# Substitutions in a minibinder against a DUF5655 domain-containing protein

The target is the DUF5655 domain-containing protein from Methanomethylophilus alvi.

Target sequence: DDAEEQLPQGHLSDKSDERFFTVRPKFLSLYNNLVDEILKLNSDITVTAKKVYIKFMLGKKYLFTIDCNNSEIIVYLCAKPGQIEDPKKILKDVSATGHHGLGDLRFNLNDSEQIPLICEFVNQVINL

Starting binder sequence: MSEEERQAREEVAHNLNKAYRAYKRHGGNPEVLLAYLVDIYDDFASDPLEGRILRELGERFFEWVAERDPRVREKLPEIRRRLEEVARREAAQ

A model of the two together, with the target as the first chain:
């Protein structure tokens, strides 16, 4: 995964979540669609862009973080393996591997048709 | 400790760990360490909970690195001054 190694000039001067995708503009529309649907789950969900990931919270509860590589948006759910109903085993347990975003369960997003499934997982995190 | 505090501690520690790995990848260059730490302080210093955790974990982190690298130990006063300036700026907002 090379996304972070391709960020311009070391330090991001803009904390805007849309500016996070300046390097990979093809994912901006998909990202915005995701955010729209996430905010429908609960309008109090907040979005905070850090230098190398985007953090989604409900109040003080961590929900998920987002990173991006050349191929996809990467969603890291802030839940432990086994806490999320996932009968088709879509989520990958990354708790034992290095990764950029905070969260132990990885979802690879590259198609807007996947958004309802992400929202279902996020709703489960909300209810933990 | 509350679950909220535990998760915030994990997030801050995760970022300090990333700074350490970057510093090591660049030959243990103290200027690289400082650049990553400035970003971390900029990201975390303004929130009351995150800032408190950053001050606690950051100090332990500095001591740990300085024990292992004389170049960092030598520059530690300068690094601390720079990070305090960042934290003061964020608190004023």
């Amino acid at each position: 995964d090379d996304a972070e190694e391709q960020l311009p000039q070391g330090h991001l001067s803009d904390k805007s979540d849309e500016r996070f995708f300046t390097v990979r503009p093809k994912f901006l529309s998909l990202y915005n669609n995701l955010v729209d649907e996430i905010l429908k789950l609960n309008s109090d969900i907040t979005v905070t862009a850090k230098k190398v990931y985007i953090k989604f919270m409900l109040g003080k509860k961590y929900l998920f973080t987002i990173d991006c590589n050349n191929s996809e948006i990467i969603v890291y759910l802030c839940a432990k393996p086994g806490q999320i109903e996932d009968p088709k085993k879509i989520l990958k347990d990354v708790s034992a591997t290095g990764h950029h975003g905070l969260g132990d369960l990885r979802f690879n997003l590259n198609d807007s048709e996947q958004i309802p499934l992400i929202c279902e997982f996020v709703n489960q995190v909300i209810n933990l | 400790m509350s679950e909220e505090e535990r998760q915030a501690r994990e997030e801050v520690a995760h970022n300090l760990n990333k700074a350490y790995r970057a510093y090591k990848r660049h030959g243990g260059n103290p200027e690289v360490l400082l650049a990553y730490l400035v970003d971390i302080y900029d990201d975390f210093a303004s929130d009351p909970l995150e800032g408190r955790i950053l001050r606690e974990l950051g100090e332990r982190f500095f001591e740990w690195v300085a024990e292992r690298d004389p170049r960092v130990r030598e520059k530690l006063p300068e690094i601390r001054r720079r990070l305090e300036e960042v934290a003061r700026r964020e608190a004023a907002q």

All structures and effects on binding described here are computed predictions, not measurements.

(1) Changing binder aspartate 43 to serine gives a predicted loss against the starting design, which remains the baseline. Asp43, in helix 2, lies against target Lys50 and Lys51 and hydrogen-bonds with both. The mutant cannot be placed reliably on the target, so its contacts are unknown, but a short, neutral serine is probably a poorer partner for this positively charged loop.

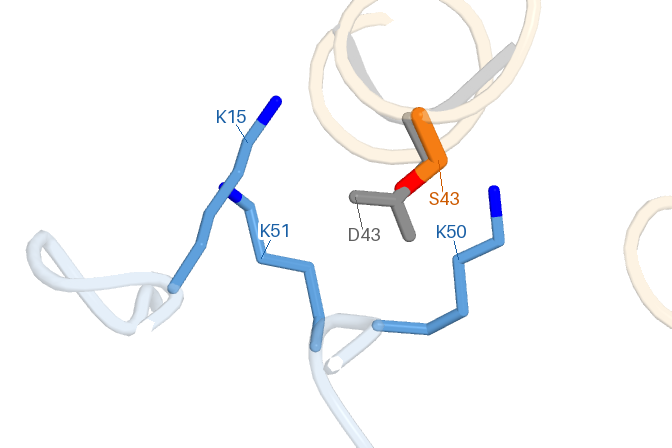
Aspartate 43 to serine, overlaid on the baseline pose, with the old side chain in gray, the new one in orange and target Lys15, Lys50 and Lys51 in blue. Only one of the repeated predictions is pictured each time, with dashes for its possible hydrogen bonds; the text follows the consensus of the predictions, so the two can differ.

(2) Phenylalanine 44 to tyrosine, also in binder helix 2, brings a predicted loss and is not kept. Phe44 rests against target Lys50, whereas the mutant has no dependable modelled position. Tyrosine adds only a hydroxyl, which suggests that the site lacks either the room or a hydrogen-bonding partner for it.

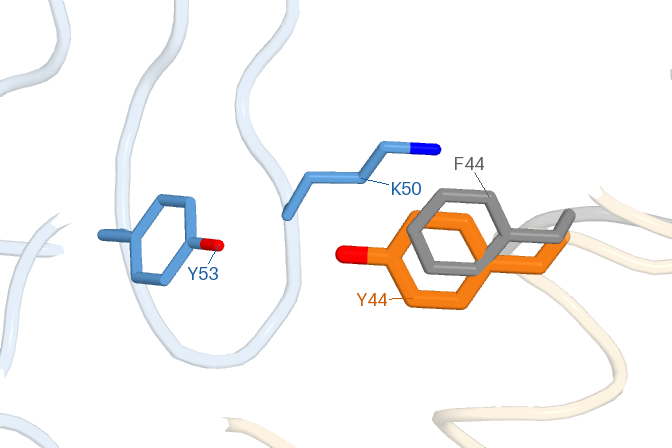
Phenylalanine 44 to tyrosine, with target Lys50 and Tyr53.

(3) In binder helix 1, glutamate 11 to valine produces a predicted loss, and the baseline stands. Glu11 hydrogen-bonds to target Tyr53 and Tyr62, forms a salt bridge with Lys55 and touches Leu102. How the mutant docks is uncertain. Valine gives up the polar interactions and may be too short to replace them with nonpolar packing.

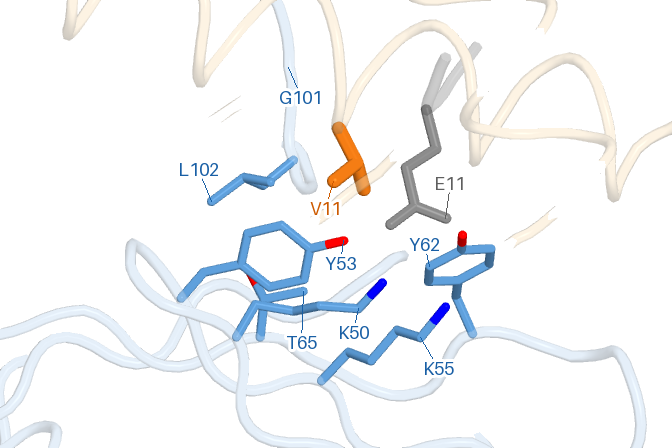
Glutamate 11 to valine, with target Tyr53, Lys55, Tyr62 and Leu102.

(4) Lysine 18 to serine in binder helix 1 leaves predicted binding essentially unchanged. Lys18 only grazes target Val52 and His100. In a shifted pose, Ser18 hydrogen-bonds to the backbone of target His99, binder His14 gains contacts with target His99 and Gly101, and binder Arg21 meets target Gly98. These additions yield no clear advantage, and Lys18 is retained.

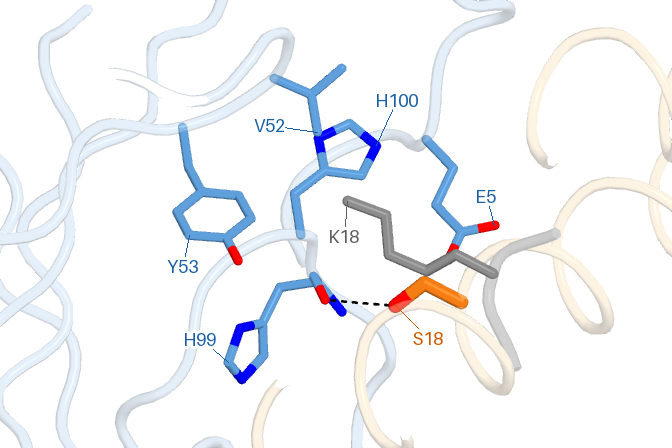
Lysine 18 to serine, with target Val52, His99 and His100.

(5) Binder glutamate 11 to lysine results in a predicted loss and is set aside. The carboxylate that paired with target Lys55 and bonded to Tyr53 and Tyr62 is gone, and no trustworthy model of the complex emerges. Repulsion between the new positive charge and target Lys55 is a plausible cause.

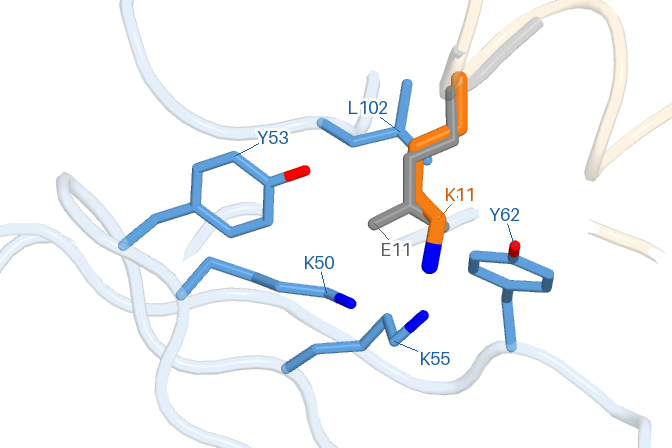
Glutamate 11 to lysine, overlaid on the baseline pose, with target Tyr53, Lys55 and Tyr62.

(6) Aspartate 42 to glutamate in binder helix 2 gives a predicted gain, and this mutant becomes the baseline. Asp42 forms salt bridges with target Lys15 and Lys51. Glu42 lets go of Lys15 but keeps the bridge to Lys51 and now also lies against that residue, perhaps helped by its extra methylene group. Elsewhere, binder His14 gains a hydrogen bond to the backbone of target Gly101 and a contact with Leu102, so the benefit may not be wholly local.

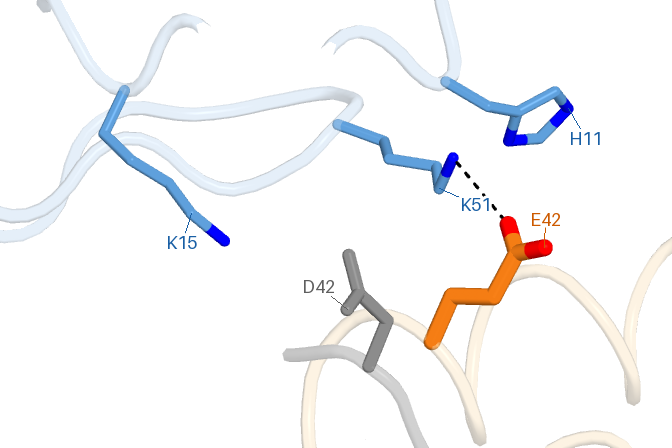
Aspartate 42 to glutamate, with target His11, Lys15 and Lys51.

(7) With Glu42 in place, binder glutamate 11 to leucine yields a predicted gain and is carried forward. The hydrogen bonds to target Tyr53 and Tyr62 and the salt bridge to Lys55 disappear, and Leu11 nestles against target Tyr53 and Leu102. As the pose adjusts, binder Ala8 meets target Tyr62, and binder Asn15 trades its hydrogen bond to target Tyr53 for contact with Val52. The links from binder Glu4 to target Lys60 (a salt bridge) and from binder His14 to target Gly101 also lapse. Nonpolar packing appears to outweigh these polar losses, with leucine plausibly reaching a surface that the shorter valine, tested on the earlier baseline, cannot.

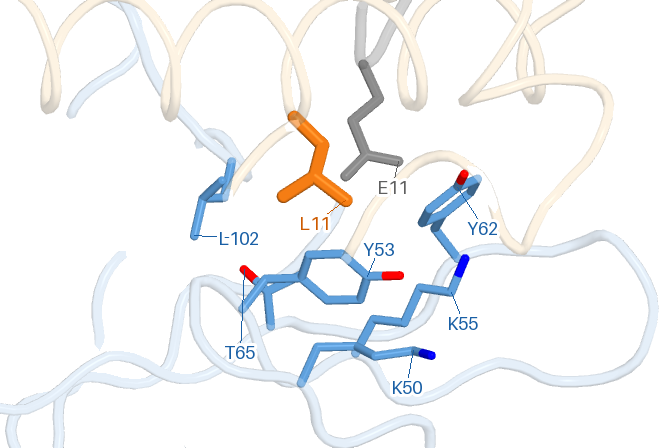
Glutamate 11 to leucine, with target Tyr53, Lys55, Tyr62 and Leu102.

(8) Alanine 8 to leucine in binder helix 1 causes a large predicted loss, so Ala8 stays. Alanine sits against target Tyr62, while leucine contacts target Leu102 instead and the binder shifts. Binder His14 parts from Leu102, and the backbone of binder Asp43 loses a hydrogen bond to target Tyr53. The space beside Tyr62 seems to admit only a small side chain.

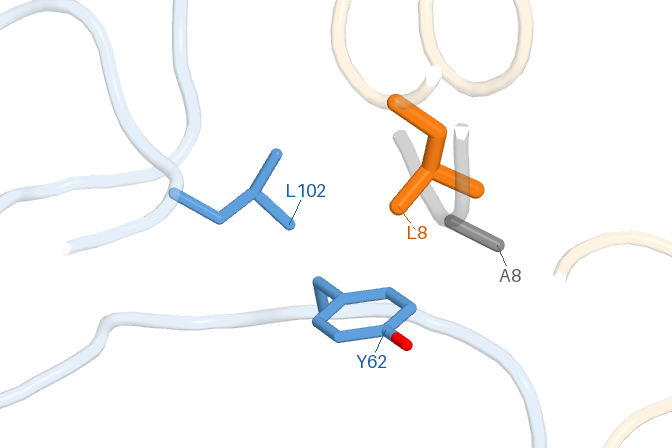
Alanine 8 to leucine, with target Tyr62 and Leu102.

(9) For glutamate 50 to glycine in binder helix 3, the outcome is a predicted loss. Glu50 makes a salt bridge with target Lys55 and a hydrogen bond to Tyr62. Gly50 scarcely reaches that tyrosine, and the binder adopts a different pose. The glutamate, which is retained, probably helps to orient the binder on the target's strands, and glycine may also loosen the helix.

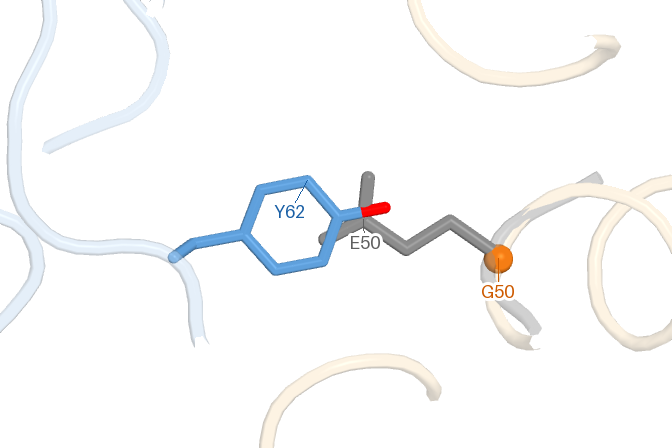
Glutamate 50 to glycine, with the baseline binder overlaid on the mutant pose and target Tyr62 drawn.

(10) Substituting binder glutamate 4 to tryptophan, near the start of helix 1, leads to a large predicted loss and is not adopted. Glu4 lies against target Lys60 and Tyr62. Trp4 touches a broader patch of the target, comprising Tyr62, Cys78 to Lys80 and Leu102 to Asp104, but does so with the binder docked differently. The bulky ring may be accommodated only at the expense of the rest of the interface.

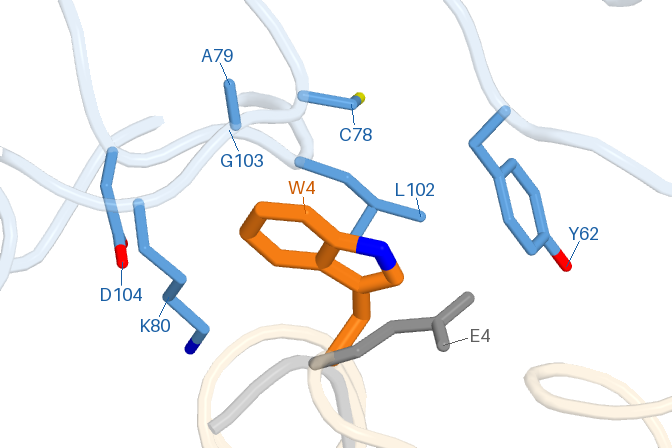
Glutamate 4 to tryptophan, with the baseline binder overlaid on the mutant pose near target Tyr62, Cys78, Lys80 and Leu102.

(11) Aspartate 39 to alanine in binder helix 2 is predicted to be about neutral, and the baseline is unchanged. Asp39 contacts target Lys51 and forms a salt bridge with it, whereas Ala39 touches target Pro8. Binder Arg21 and Arg25 meanwhile gain salt bridges to target Glu5, which may compensate for the missing charge pair.

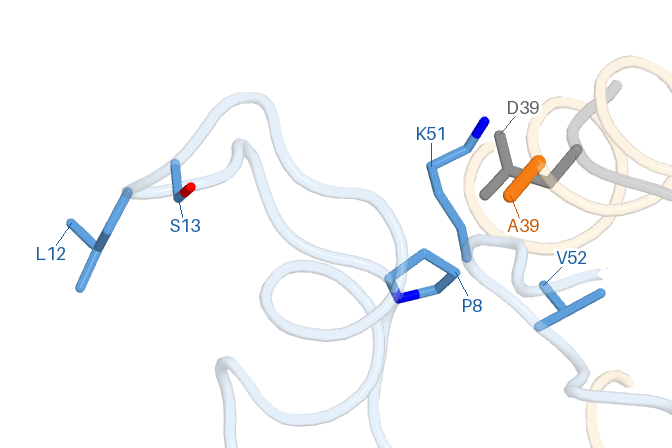
Aspartate 39 to alanine, with target Pro8, Leu12 and Lys51.

(12) Glutamate 10 to glycine in binder helix 1 delivers a predicted gain and joins the baseline. Glu10 leans on target His100 but holds its negative charge close to target Asp104. Gly10 makes only glancing contact with the target loop from His99 to Leu102. Binder Gln7 gains a hydrogen bond to the backbone of target Gly103, and binder Asp43 now presses against target Tyr53. Relief of charge repulsion, removal of bulk or both may repay glycine's usual cost to a helix.

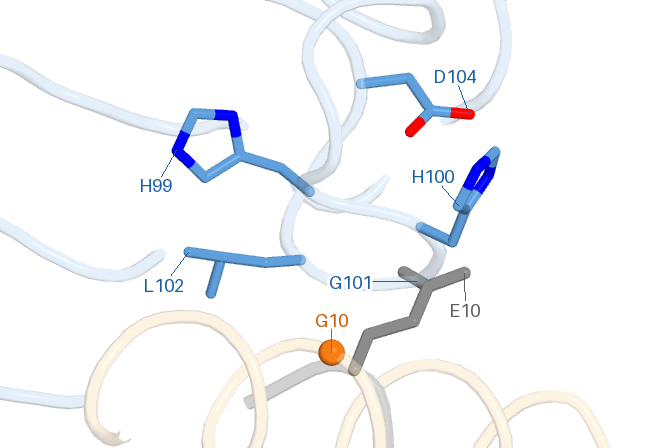
Glutamate 10 to glycine, with target His99, His100, Gly101, Leu102 and Asp104.

(13) Asparagine 15 to histidine, further along binder helix 1, shows a predicted loss and is dropped. Asn15 touches target Val52. His15 keeps that contact, hydrogen-bonds to the Val52 backbone and reaches target Tyr53, while binder Ser46 and Glu50 gain hydrogen bonds to target Lys50 and Tyr53, respectively. These added contacts do not explain the result.

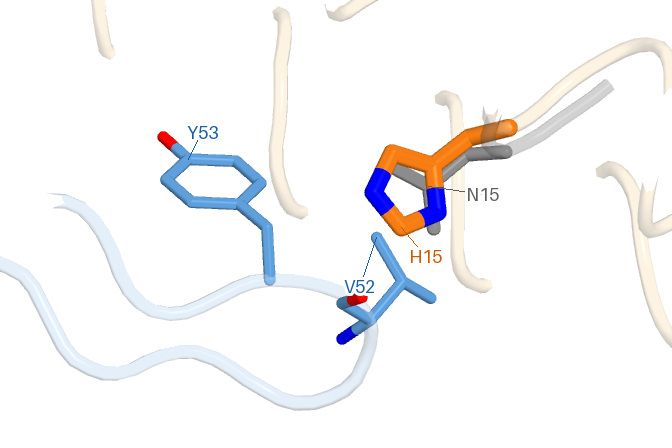
Asparagine 15 to histidine, with target Val52 and Tyr53.

(14) Binder glutamate 42 to glutamine makes little predicted difference, and Glu42 remains. The salt bridge to target Lys51 gives way to a faint contact. Because a neutral side chain of similar length does about as well, the earlier advantage of glutamate over aspartate may owe more to length or helix preference than to charge pairing.

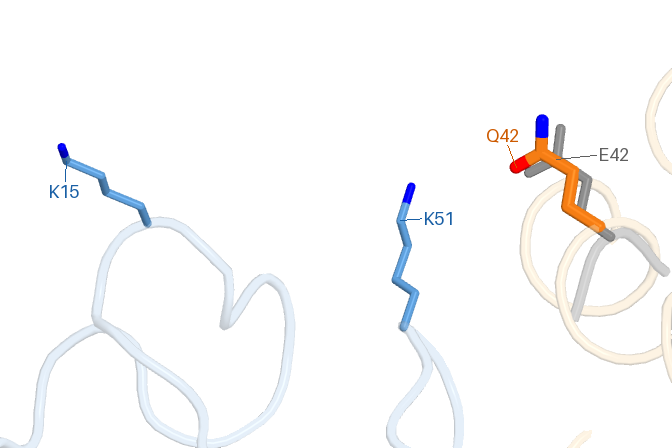
Glutamate 42 to glutamine, with target Lys15 and Lys51.

(15) Glutamine 7 to tyrosine in binder helix 1 gives neither a clear predicted gain nor a loss. Both residues lie against target Tyr62 and Cys78. Tyrosine adds packing with target Leu102 and Gly103, and hydrogen-bonds to the backbone of Ala79 in place of Gly103. The exchange appears roughly even, and the baseline keeps Gln7.

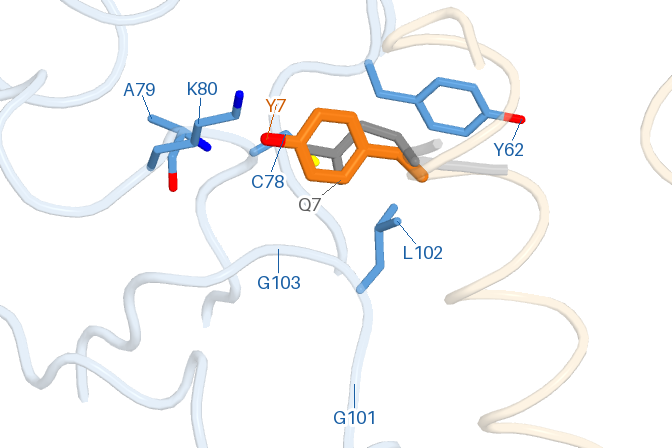
Glutamine 7 to tyrosine, with target Tyr62, Cys78, Ala79, Leu102 and Gly103.

(16) With alanine 35 to phenylalanine in binder helix 2, predicted binding stays about level. Neither residue makes a persistent contact with the target, so the added ring presumably has nothing to engage. The substitution is not carried forward.

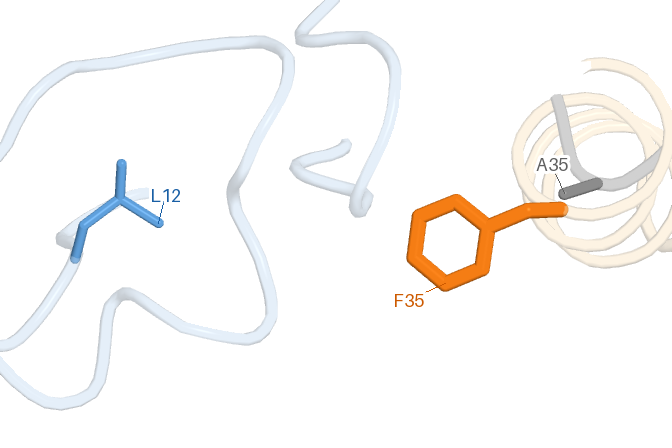
Alanine 35 to phenylalanine, with target Leu12.

The best design overall is mutant 12, which combines aspartate 42 to glutamate, glutamate 11 to leucine and glutamate 10 to glycine. It shows a large predicted gain over the starting design, and its interface is modelled with confidence.

Final binder sequence: MSEEERQARGLVAHNLNKAYRAYKRHGGNPEVLLAYLVDIYEDFASDPLEGRILRELGERFFEWVAERDPRVREKLPEIRRRLEEVARREAAQ

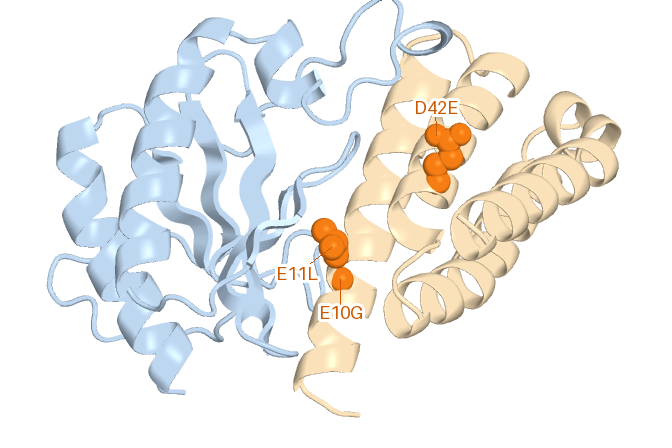
The whole final complex, with the target in pale blue, the binder in pale orange and the side chains that differ from the start as orange spheres.

Against this target, the predictions favor a close, partly nonpolar fit along binder helix 1. Position 11 does best with leucine, which lies against target Tyr53 and Leu102, while valine and lysine fare poorly there. Small residues are preferred nearby: alanine at position 8 against target Tyr62, and glycine rather than glutamate at position 10 near target Asp104. Position 7 accepts either glutamine or tyrosine, each of which combines packing with a hydrogen bond to the target backbone.

On helices 2 and 3, the predictions favor acidic residues at particular target lysines, with binder Asp43 at the Lys50 and Lys51 loop and binder Glu50 at Lys55. Position 44, beside target Tyr53, prefers phenylalanine to tyrosine. Charge seems dispensable at position 39 or 42 when removed singly, although 42 appears to suit a side chain longer than aspartate. The changes to avoid are trimming binder Asp43 or Glu50, bringing like charges toward target Lys55 or Asp104, and adding bulk at binder positions 4, 8 or 15, even where the larger residue makes more modelled contacts.